Antibody edits against a bacterial muconolactone isomerase domain-containing protein

The target is a bacterial muconolactone isomerase domain-containing protein: MALFAVLATQAPAAGEREVFLRRLPEGFAYTKELVDKGVIRHSWIRVGASGGLNIYDVDSHEELLSVLYSNPVSPHLRFEVIPLAEPESFDPAAYLSKWNAKTRNDSVGEAAHVH

The starting antibody Fv, numbered sequentially along each chain, is: VH: EVQLVESGGGLVQPGGSLKLSCAASGFTFSDYSMNWVRQAPGKGLEWVARIRSGSYSYDTYYADSVKDRFTISRDDSKNTAYLQMNNLKTEDTAVYYCARITRVPSNKEDYWGQGTLVTVSS VL: QTVVTQEPSLTVSPGGTVTLTCGSSTGASSTGLYLNWVQQKPGQAPRGLIGSGNVRLSGTPARFSGSLLGGKAALTLSGVQPEDEAEYYCLLLHSRGWVFGGGTKLTVL

This is the structural model for those sequences.
């Protein structure tokens, strides 16, 4: 399962704060539609920052792009996208063995790495 | 030219099994989710199952009516999606379509196969 | 569970205008995302018509337009042709599963 955490930060241009605030209910309604459709798995308001955190469950980067910039208030938002993986997809023992064997193994052909 | 060609339909008795195939050509199959949709005689369309691309871990989803009886799968090296149908019931009688359906405004292409008939009767 | 409601049937004269609606128990979409229209002519496979609420798919004639109307999705045919006689399905693309409407049978007389 490939999920994306997206931090949204409010960033209205000077003189656009009132327009943004007037449209913000449309942004919340849009988010609720996405939650109801399962496109957003979880949605939170960030207590220490002006914005939110949503977890997106989409089929492609193109789909995520479409979803983020179809938000009615997206002109007033800045997005930071964080791809997520399940903890089970990382086996520390396998990577420790790989790192310890680097001089012996000459693993030049192992191009796919977990980060 | 994009094509989706279903095969493997036929007559089967209740409780039996059947495996459908959907052979794809003309697009990069491994990049897309694939779906099965069925239509019982004289009835509307009903979604059956979905499988995501390998970039999304091949996640699968099923309609409640077929959950635990049907299994969707894919082989990207063969550009083919499959629907394994077990414990078939008479209400599973339908034409089965495979489809690739747009989920974004920038993609203006939908593709449907011509369908394969599955008849479940004693 | 989501229920999608469409008119069972509608009739229109050639050259006329008709609007098909799609209501959802989860409410109207504000953007049309994940809301598609599918056409099926008698004896044929389904064909995608409109994606994302209002985007004509490749090969869809300009007389078809999608919109949001009064809390429902709408498909409007302007200048209807005899070949538009078909069944029209509203399709919601929820992440965990699709939901089709019951379909609207359009008769052109």

None of these binders has been made or tested; all structures and outcomes are computed.

Problem. Is editing light-chain Ser30 to Pro predicted to sacrifice binding strength?

Solution. No, predicted strength is preserved. In CDR-L1, serine's backbone and side-chain hydrogen bonds to target Glu33 give way to packing. A new backbone hydrogen bond from light-chain Leu33 to target Lys37 may compensate. The starting design remains the incumbent, the best so far, which only an improvement replaces.

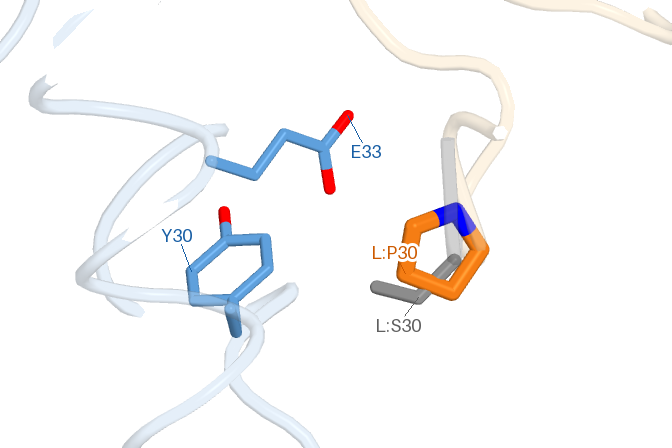
Light-chain Ser30 (gray) to Pro (orange), with target Tyr30 and Glu33 (blue). In every panel, a dashed line is a polar contact in that particular model; only those that persist from model to model count as bonds in the text.

Problem. True or false: relative to the incumbent, heavy-chain Ser33 to Tyr is expected to favor binding.

Solution. False; it is expected to disfavor binding. This CDR-H1 serine hydrogen-bonds to target Asp59. The variant cannot be placed confidently, perhaps because the ring is too bulky for that spot.

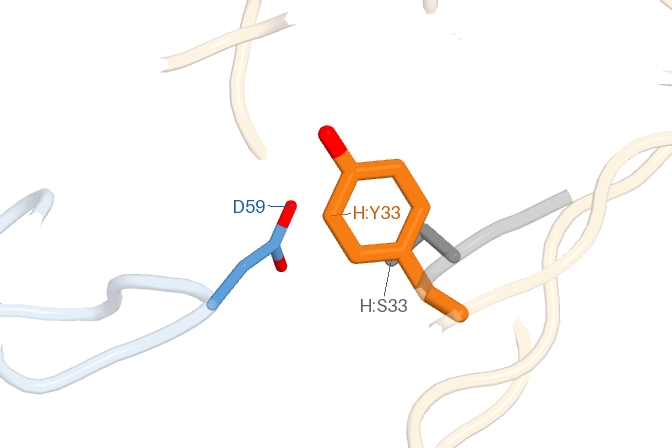
Heavy-chain Ser33 to Tyr, with target Asp59.

Problem. Is it true, as my colleague thinks, that heavy-chain Arg52 to His gives poorer predicted binding than the incumbent?

Solution. Yes, predicted binding is far poorer. This CDR-H2 arginine forms salt bridges with target Asp57 and Asp59. Histidine, shorter and mostly uncharged, probably cannot replace them, and no reliable binding arrangement emerges.

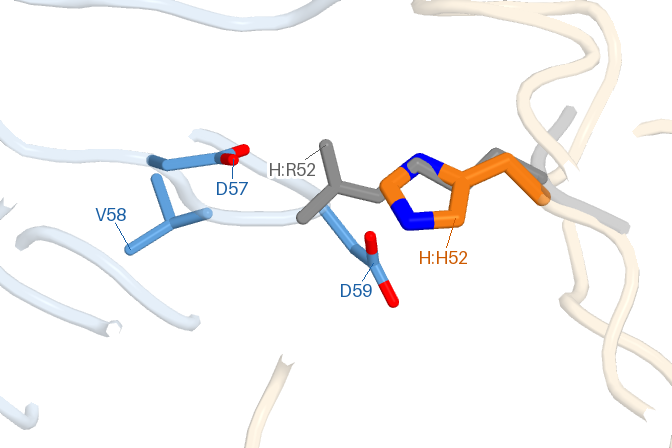
Heavy-chain Arg52 to His, with target Asp57, Val58 and Asp59.

Problem. Does heavy-chain Ser106 to Tyr sacrifice modelled binding strength?

Solution. No, modelled strength holds. This CDR-H3 position trades a hydrogen bond to target Glu62 for packing against it, while heavy-chain Val104 loses its contact with that glutamate. The exchange appears roughly even.

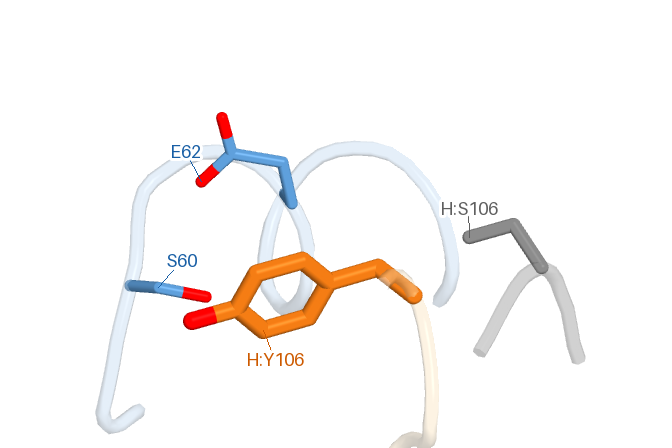
Heavy-chain Ser106 to Tyr, with target Ser60 and Glu62.

Problem. True or false: light-chain Tyr34 to Val is predicted to favor binding.

Solution. False; it is predicted to disfavor binding strongly. This CDR-L1 tyrosine rests against target Lys37, Val39, Glu63 and Val67 and hydrogen-bonds to Glu63. Valine has neither the reach nor the hydroxyl, which may be why the design finds no dependable fit.

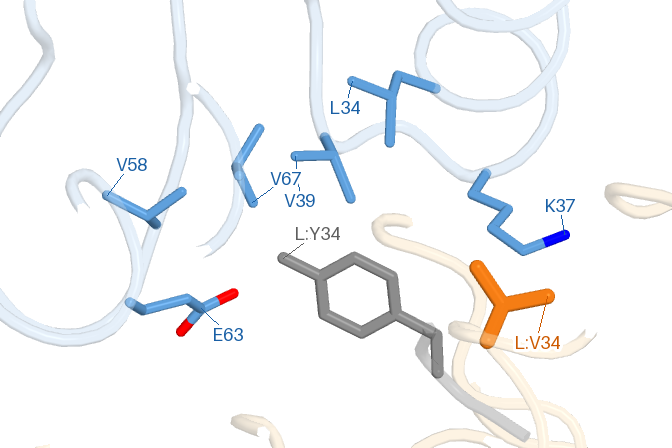
Light-chain Tyr34 to Val, overlaid on the earlier pose, with target Lys37, Val39, Glu63 and Val67.

Problem. My colleague expects heavy-chain Arg52 to Tyr to weaken binding. Does the prediction agree?

Solution. Yes, predicted binding is much weaker. Arginine's salt bridges to target Asp57 and Asp59 give way to an uncertain complex. Since a large neutral ring also fails, positive charge is probably what these aspartates need.

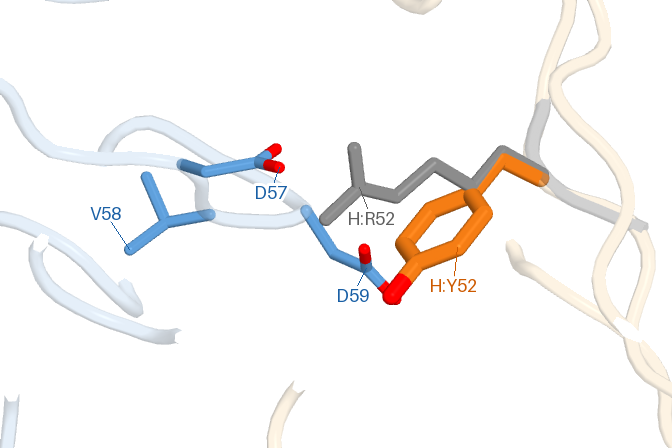
Heavy-chain Arg52 to Tyr, overlaid on the earlier pose, with target Asp57, Val58 and Asp59.

Problem. Does light-chain Thr31 to Trp cost predicted binding strength?

Solution. No, predicted strength is about the same. In CDR-L1, threonine lies against target Tyr30, whereas tryptophan also covers target Ala29, Glu33 and Pro72. The broader contact brings no clear gain, so the incumbent stays.

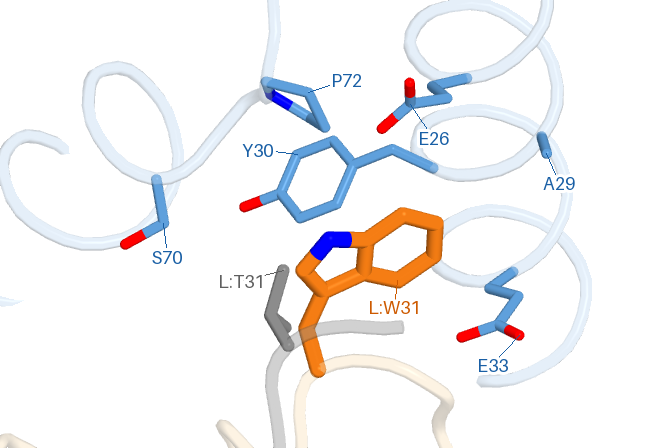
Light-chain Thr31 to Trp, with target Ala29, Tyr30, Glu33 and Pro72.

Problem. True or false: heavy-chain Arg103 to Tyr would improve computed binding.

Solution. False; computed binding is far worse. This CDR-H3 arginine makes salt bridges with target Asp59 and Glu63. Tyrosine yields no trustworthy pose, plausibly because it cannot balance their negative charge.

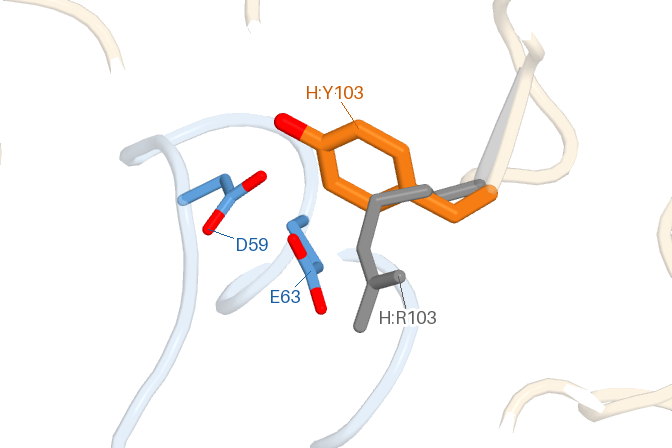
Heavy-chain Arg103 to Tyr, overlaid on the earlier pose, with target Asp59 and Glu63.

Problem. My colleague thinks light-chain Tyr34 to Met lowers predicted affinity. What is your opinion?

Solution. I agree; predicted affinity falls sharply. The design cannot be positioned with confidence. Methionine is hydrophobic, which might suit target Val39 and Val67, but it lacks tyrosine's flat ring and the hydroxyl that bonds to target Glu63.

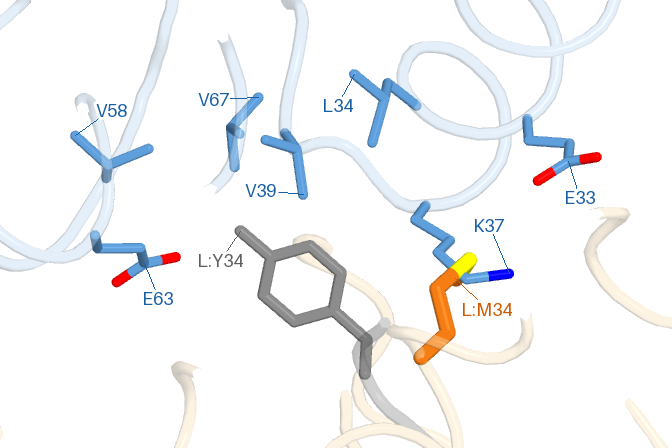
Light-chain Tyr34 to Met, overlaid on the earlier pose, with target Lys37, Val39, Glu63 and Val67.

Problem. Is light-chain Tyr34 to Gln expected to sacrifice binding strength?

Solution. Yes, a large loss is expected. Glutamine could in principle hydrogen-bond to target Glu63, yet no convincing complex results. Together with valine and methionine, this suggests that the site needs tyrosine's ring, perhaps along with its hydroxyl.

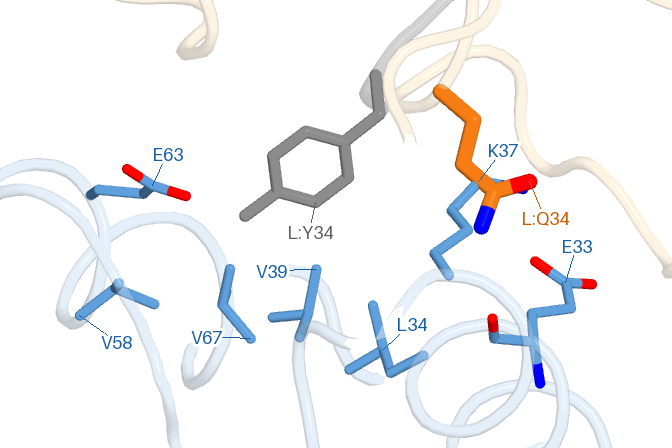
Light-chain Tyr34 to Gln, overlaid on the earlier pose, with target Lys37, Val39, Glu63 and Val67.

Problem. True or false: light-chain Ser29 to Lys is predicted to favor binding.

Solution. False; predicted binding is essentially unaffected. Like serine, lysine at this CDR-L1 position only grazes target Glu33, forming no salt bridge. Light-chain Leu33 gains a backbone hydrogen bond to target Lys37, without evident benefit.

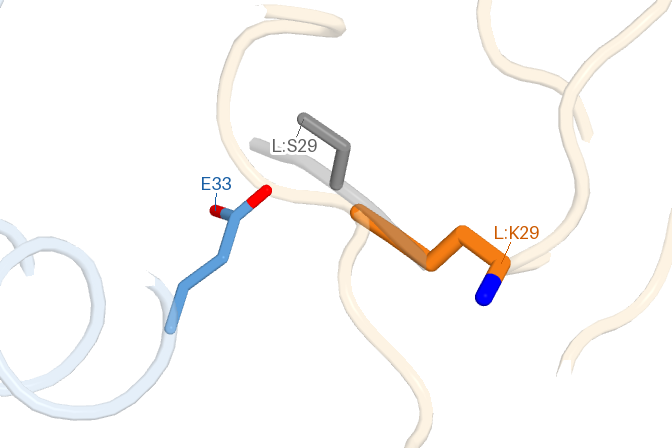
Light-chain Ser29 to Lys, with target Glu33.

Problem. Does heavy-chain Val104 to Leu weaken modelled binding, as my colleague suspects?

Solution. No, modelled binding is comparable. This CDR-H3 residue keeps its packing with target Glu62 and Glu63 but leaves target Ser66. Heavy-chain Arg103 stops packing against target Glu63, while heavy-chain Tyr56 gains a backbone hydrogen bond with target Met1, possibly offsetting the losses.

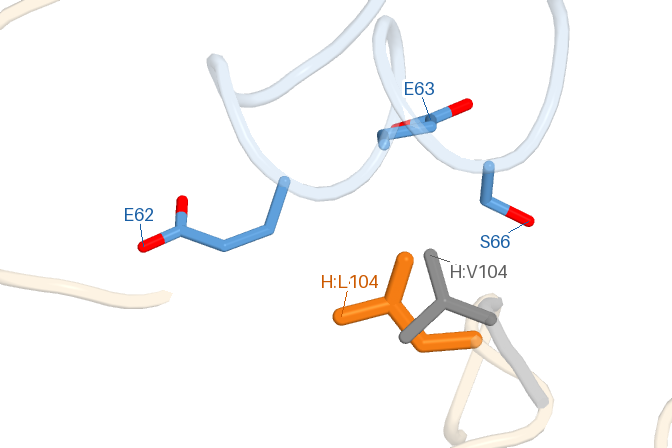
Heavy-chain Val104 to Leu, with target Glu62, Glu63 and Ser66.

Problem. Does light-chain Ser29 to Val sacrifice predicted binding strength?

Solution. No, predicted strength improves greatly, and this design becomes the incumbent. Valine, like serine, only brushes target Glu33, so its own contacts do not explain the gain.

Elsewhere, light-chain Thr31 now packs against target Glu33, light-chain Leu93 replaces light-chain His94 against target Lys37, and heavy-chain Tyr56 gains a backbone hydrogen bond with target Met1. Packing is lost between heavy-chain Val104 and target Glu62, and between light-chain Leu33 and target Tyr30. Branched valine may shape the loop in a way that serine and lysine do not.

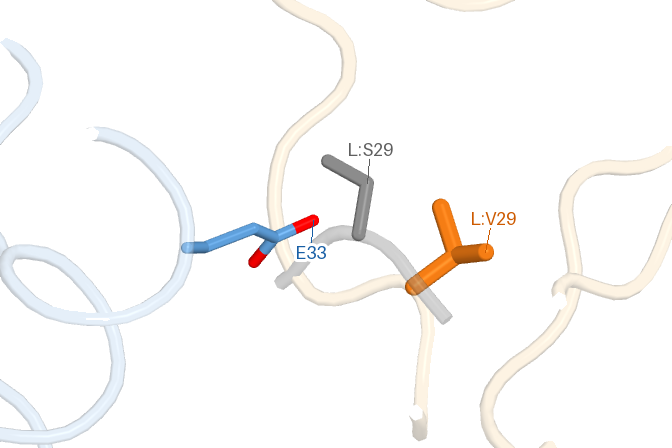
Light-chain Ser29 to Val, with target Glu33.

Problem. True or false: relative to the new incumbent, heavy-chain Asp59 to Glu is expected to favor binding.

Solution. False; expected binding hardly changes. In CDR-H2, aspartate scarcely reaches target Met1. The longer glutamate packs against it but brings negative charge near target Asp57, and heavy-chain Tyr56 loses its backbone hydrogen bond with target Met1. These effects may cancel.

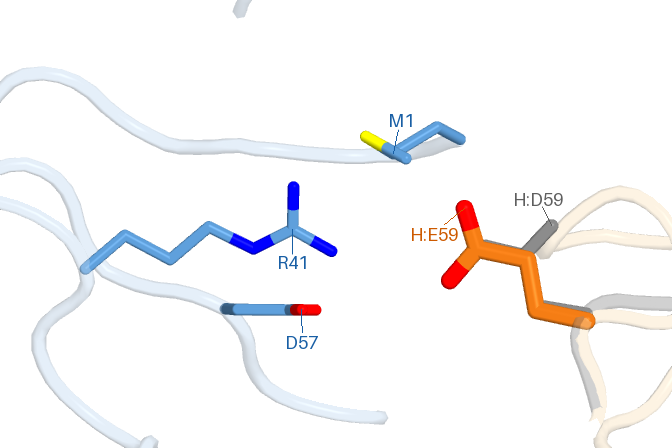
Heavy-chain Asp59 to Glu, with target Met1, Arg41 and Asp57.

Problem. My colleague thinks light-chain Leu33 to Tyr gives poorer predicted binding than the incumbent. Is that so?

Solution. Yes, predicted binding is poorer. This CDR-L1 leucine sits against target Val67 and Ser70. Tyrosine instead packs against target Ser66 and Ser70, adding a hydrogen bond to Ser70 and a backbone one to target Lys37. Heavy-chain Pro105 loses its packing with target Ser66. That loss, with the lost hydrophobic contact at target Val67, may outweigh the new bonds.

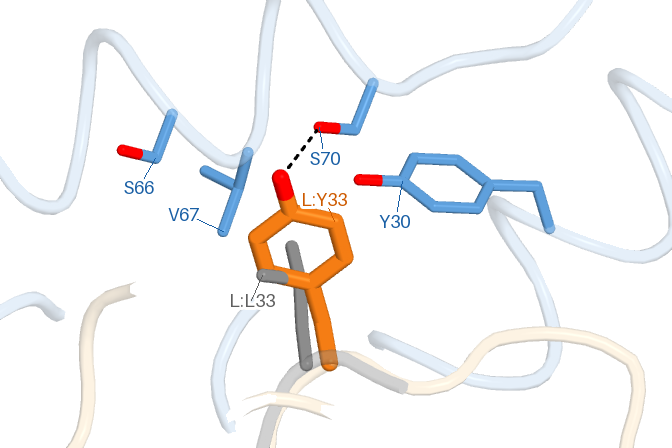
Light-chain Leu33 to Tyr, with target Ser66, Val67 and Ser70.

Problem. Does heavy-chain Tyr56 to Asn sacrifice computed binding strength?

Solution. No, computed strength improves, and the edit is kept. This CDR-H2 tyrosine packs against target Met1, Ala2 and Asp59 and hydrogen-bonds with the target backbone at Met1, Asp59 and Ser60. Asparagine retains only the packing with target Asp59, and light-chain His94 stops packing against target Asp36. These losses do not explain the gain, though a smaller residue may let the loop settle more comfortably.

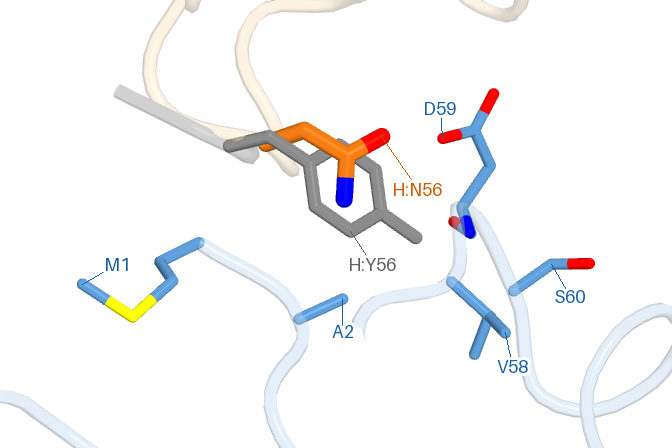
Heavy-chain Tyr56 to Asn, with target Met1, Ala2, Asp59 and Ser60.

The best design overall carries light-chain Ser29 to Val and heavy-chain Tyr56 to Asn: VH: EVQLVESGGGLVQPGGSLKLSCAASGFTFSDYSMNWVRQAPGKGLEWVARIRSGSNSYDTYYADSVKDRFTISRDDSKNTAYLQMNNLKTEDTAVYYCARITRVPSNKEDYWGQGTLVTVSS VL: QTVVTQEPSLTVSPGGTVTLTCGSSTGAVSTGLYLNWVQQKPGQAPRGLIGSGNVRLSGTPARFSGSLLGGKAALTLSGVQPEDEAEYYCLLLHSRGWVFGGGTKLTVL

It is predicted to bind far better than the start, with moderate confidence in its modelled interface.

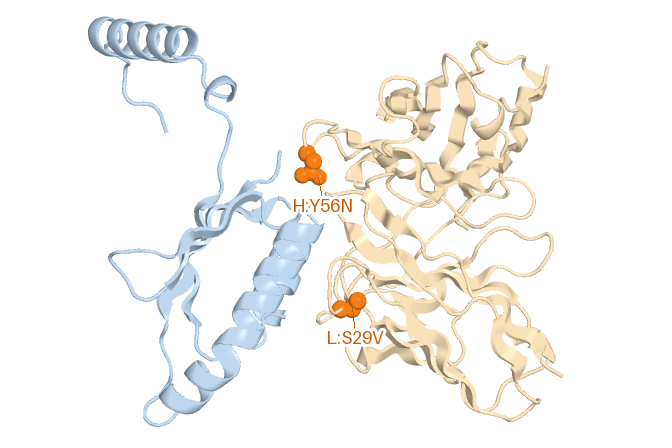
The final complex, with the target pale blue, the binder pale orange and the side chains that differ from the start as orange spheres.

The predictions favor arginines at heavy-chain positions 52 and 103, facing the acidic patch of target Asp57, Asp59 and Glu63. Heavy-chain Arg50 also pairs with target Asp59, though no edit tests it. They favor light-chain Tyr34 for combining packing with a hydrogen bond, a small serine at heavy-chain 33, and hydrophobic leucine at light-chain 33. Valine is preferred at light-chain 29 and asparagine at heavy-chain 56, for reasons the contacts leave open.

Light-chain 30 and 31 and heavy-chain 59, 104 and 106 tolerate the edits tried without predicted gain. The predictions argue against swapping heavy-chain Arg52 or Arg103 for aromatic residues, removing the ring of light-chain Tyr34, or placing tyrosine at position 33 of either antibody chain.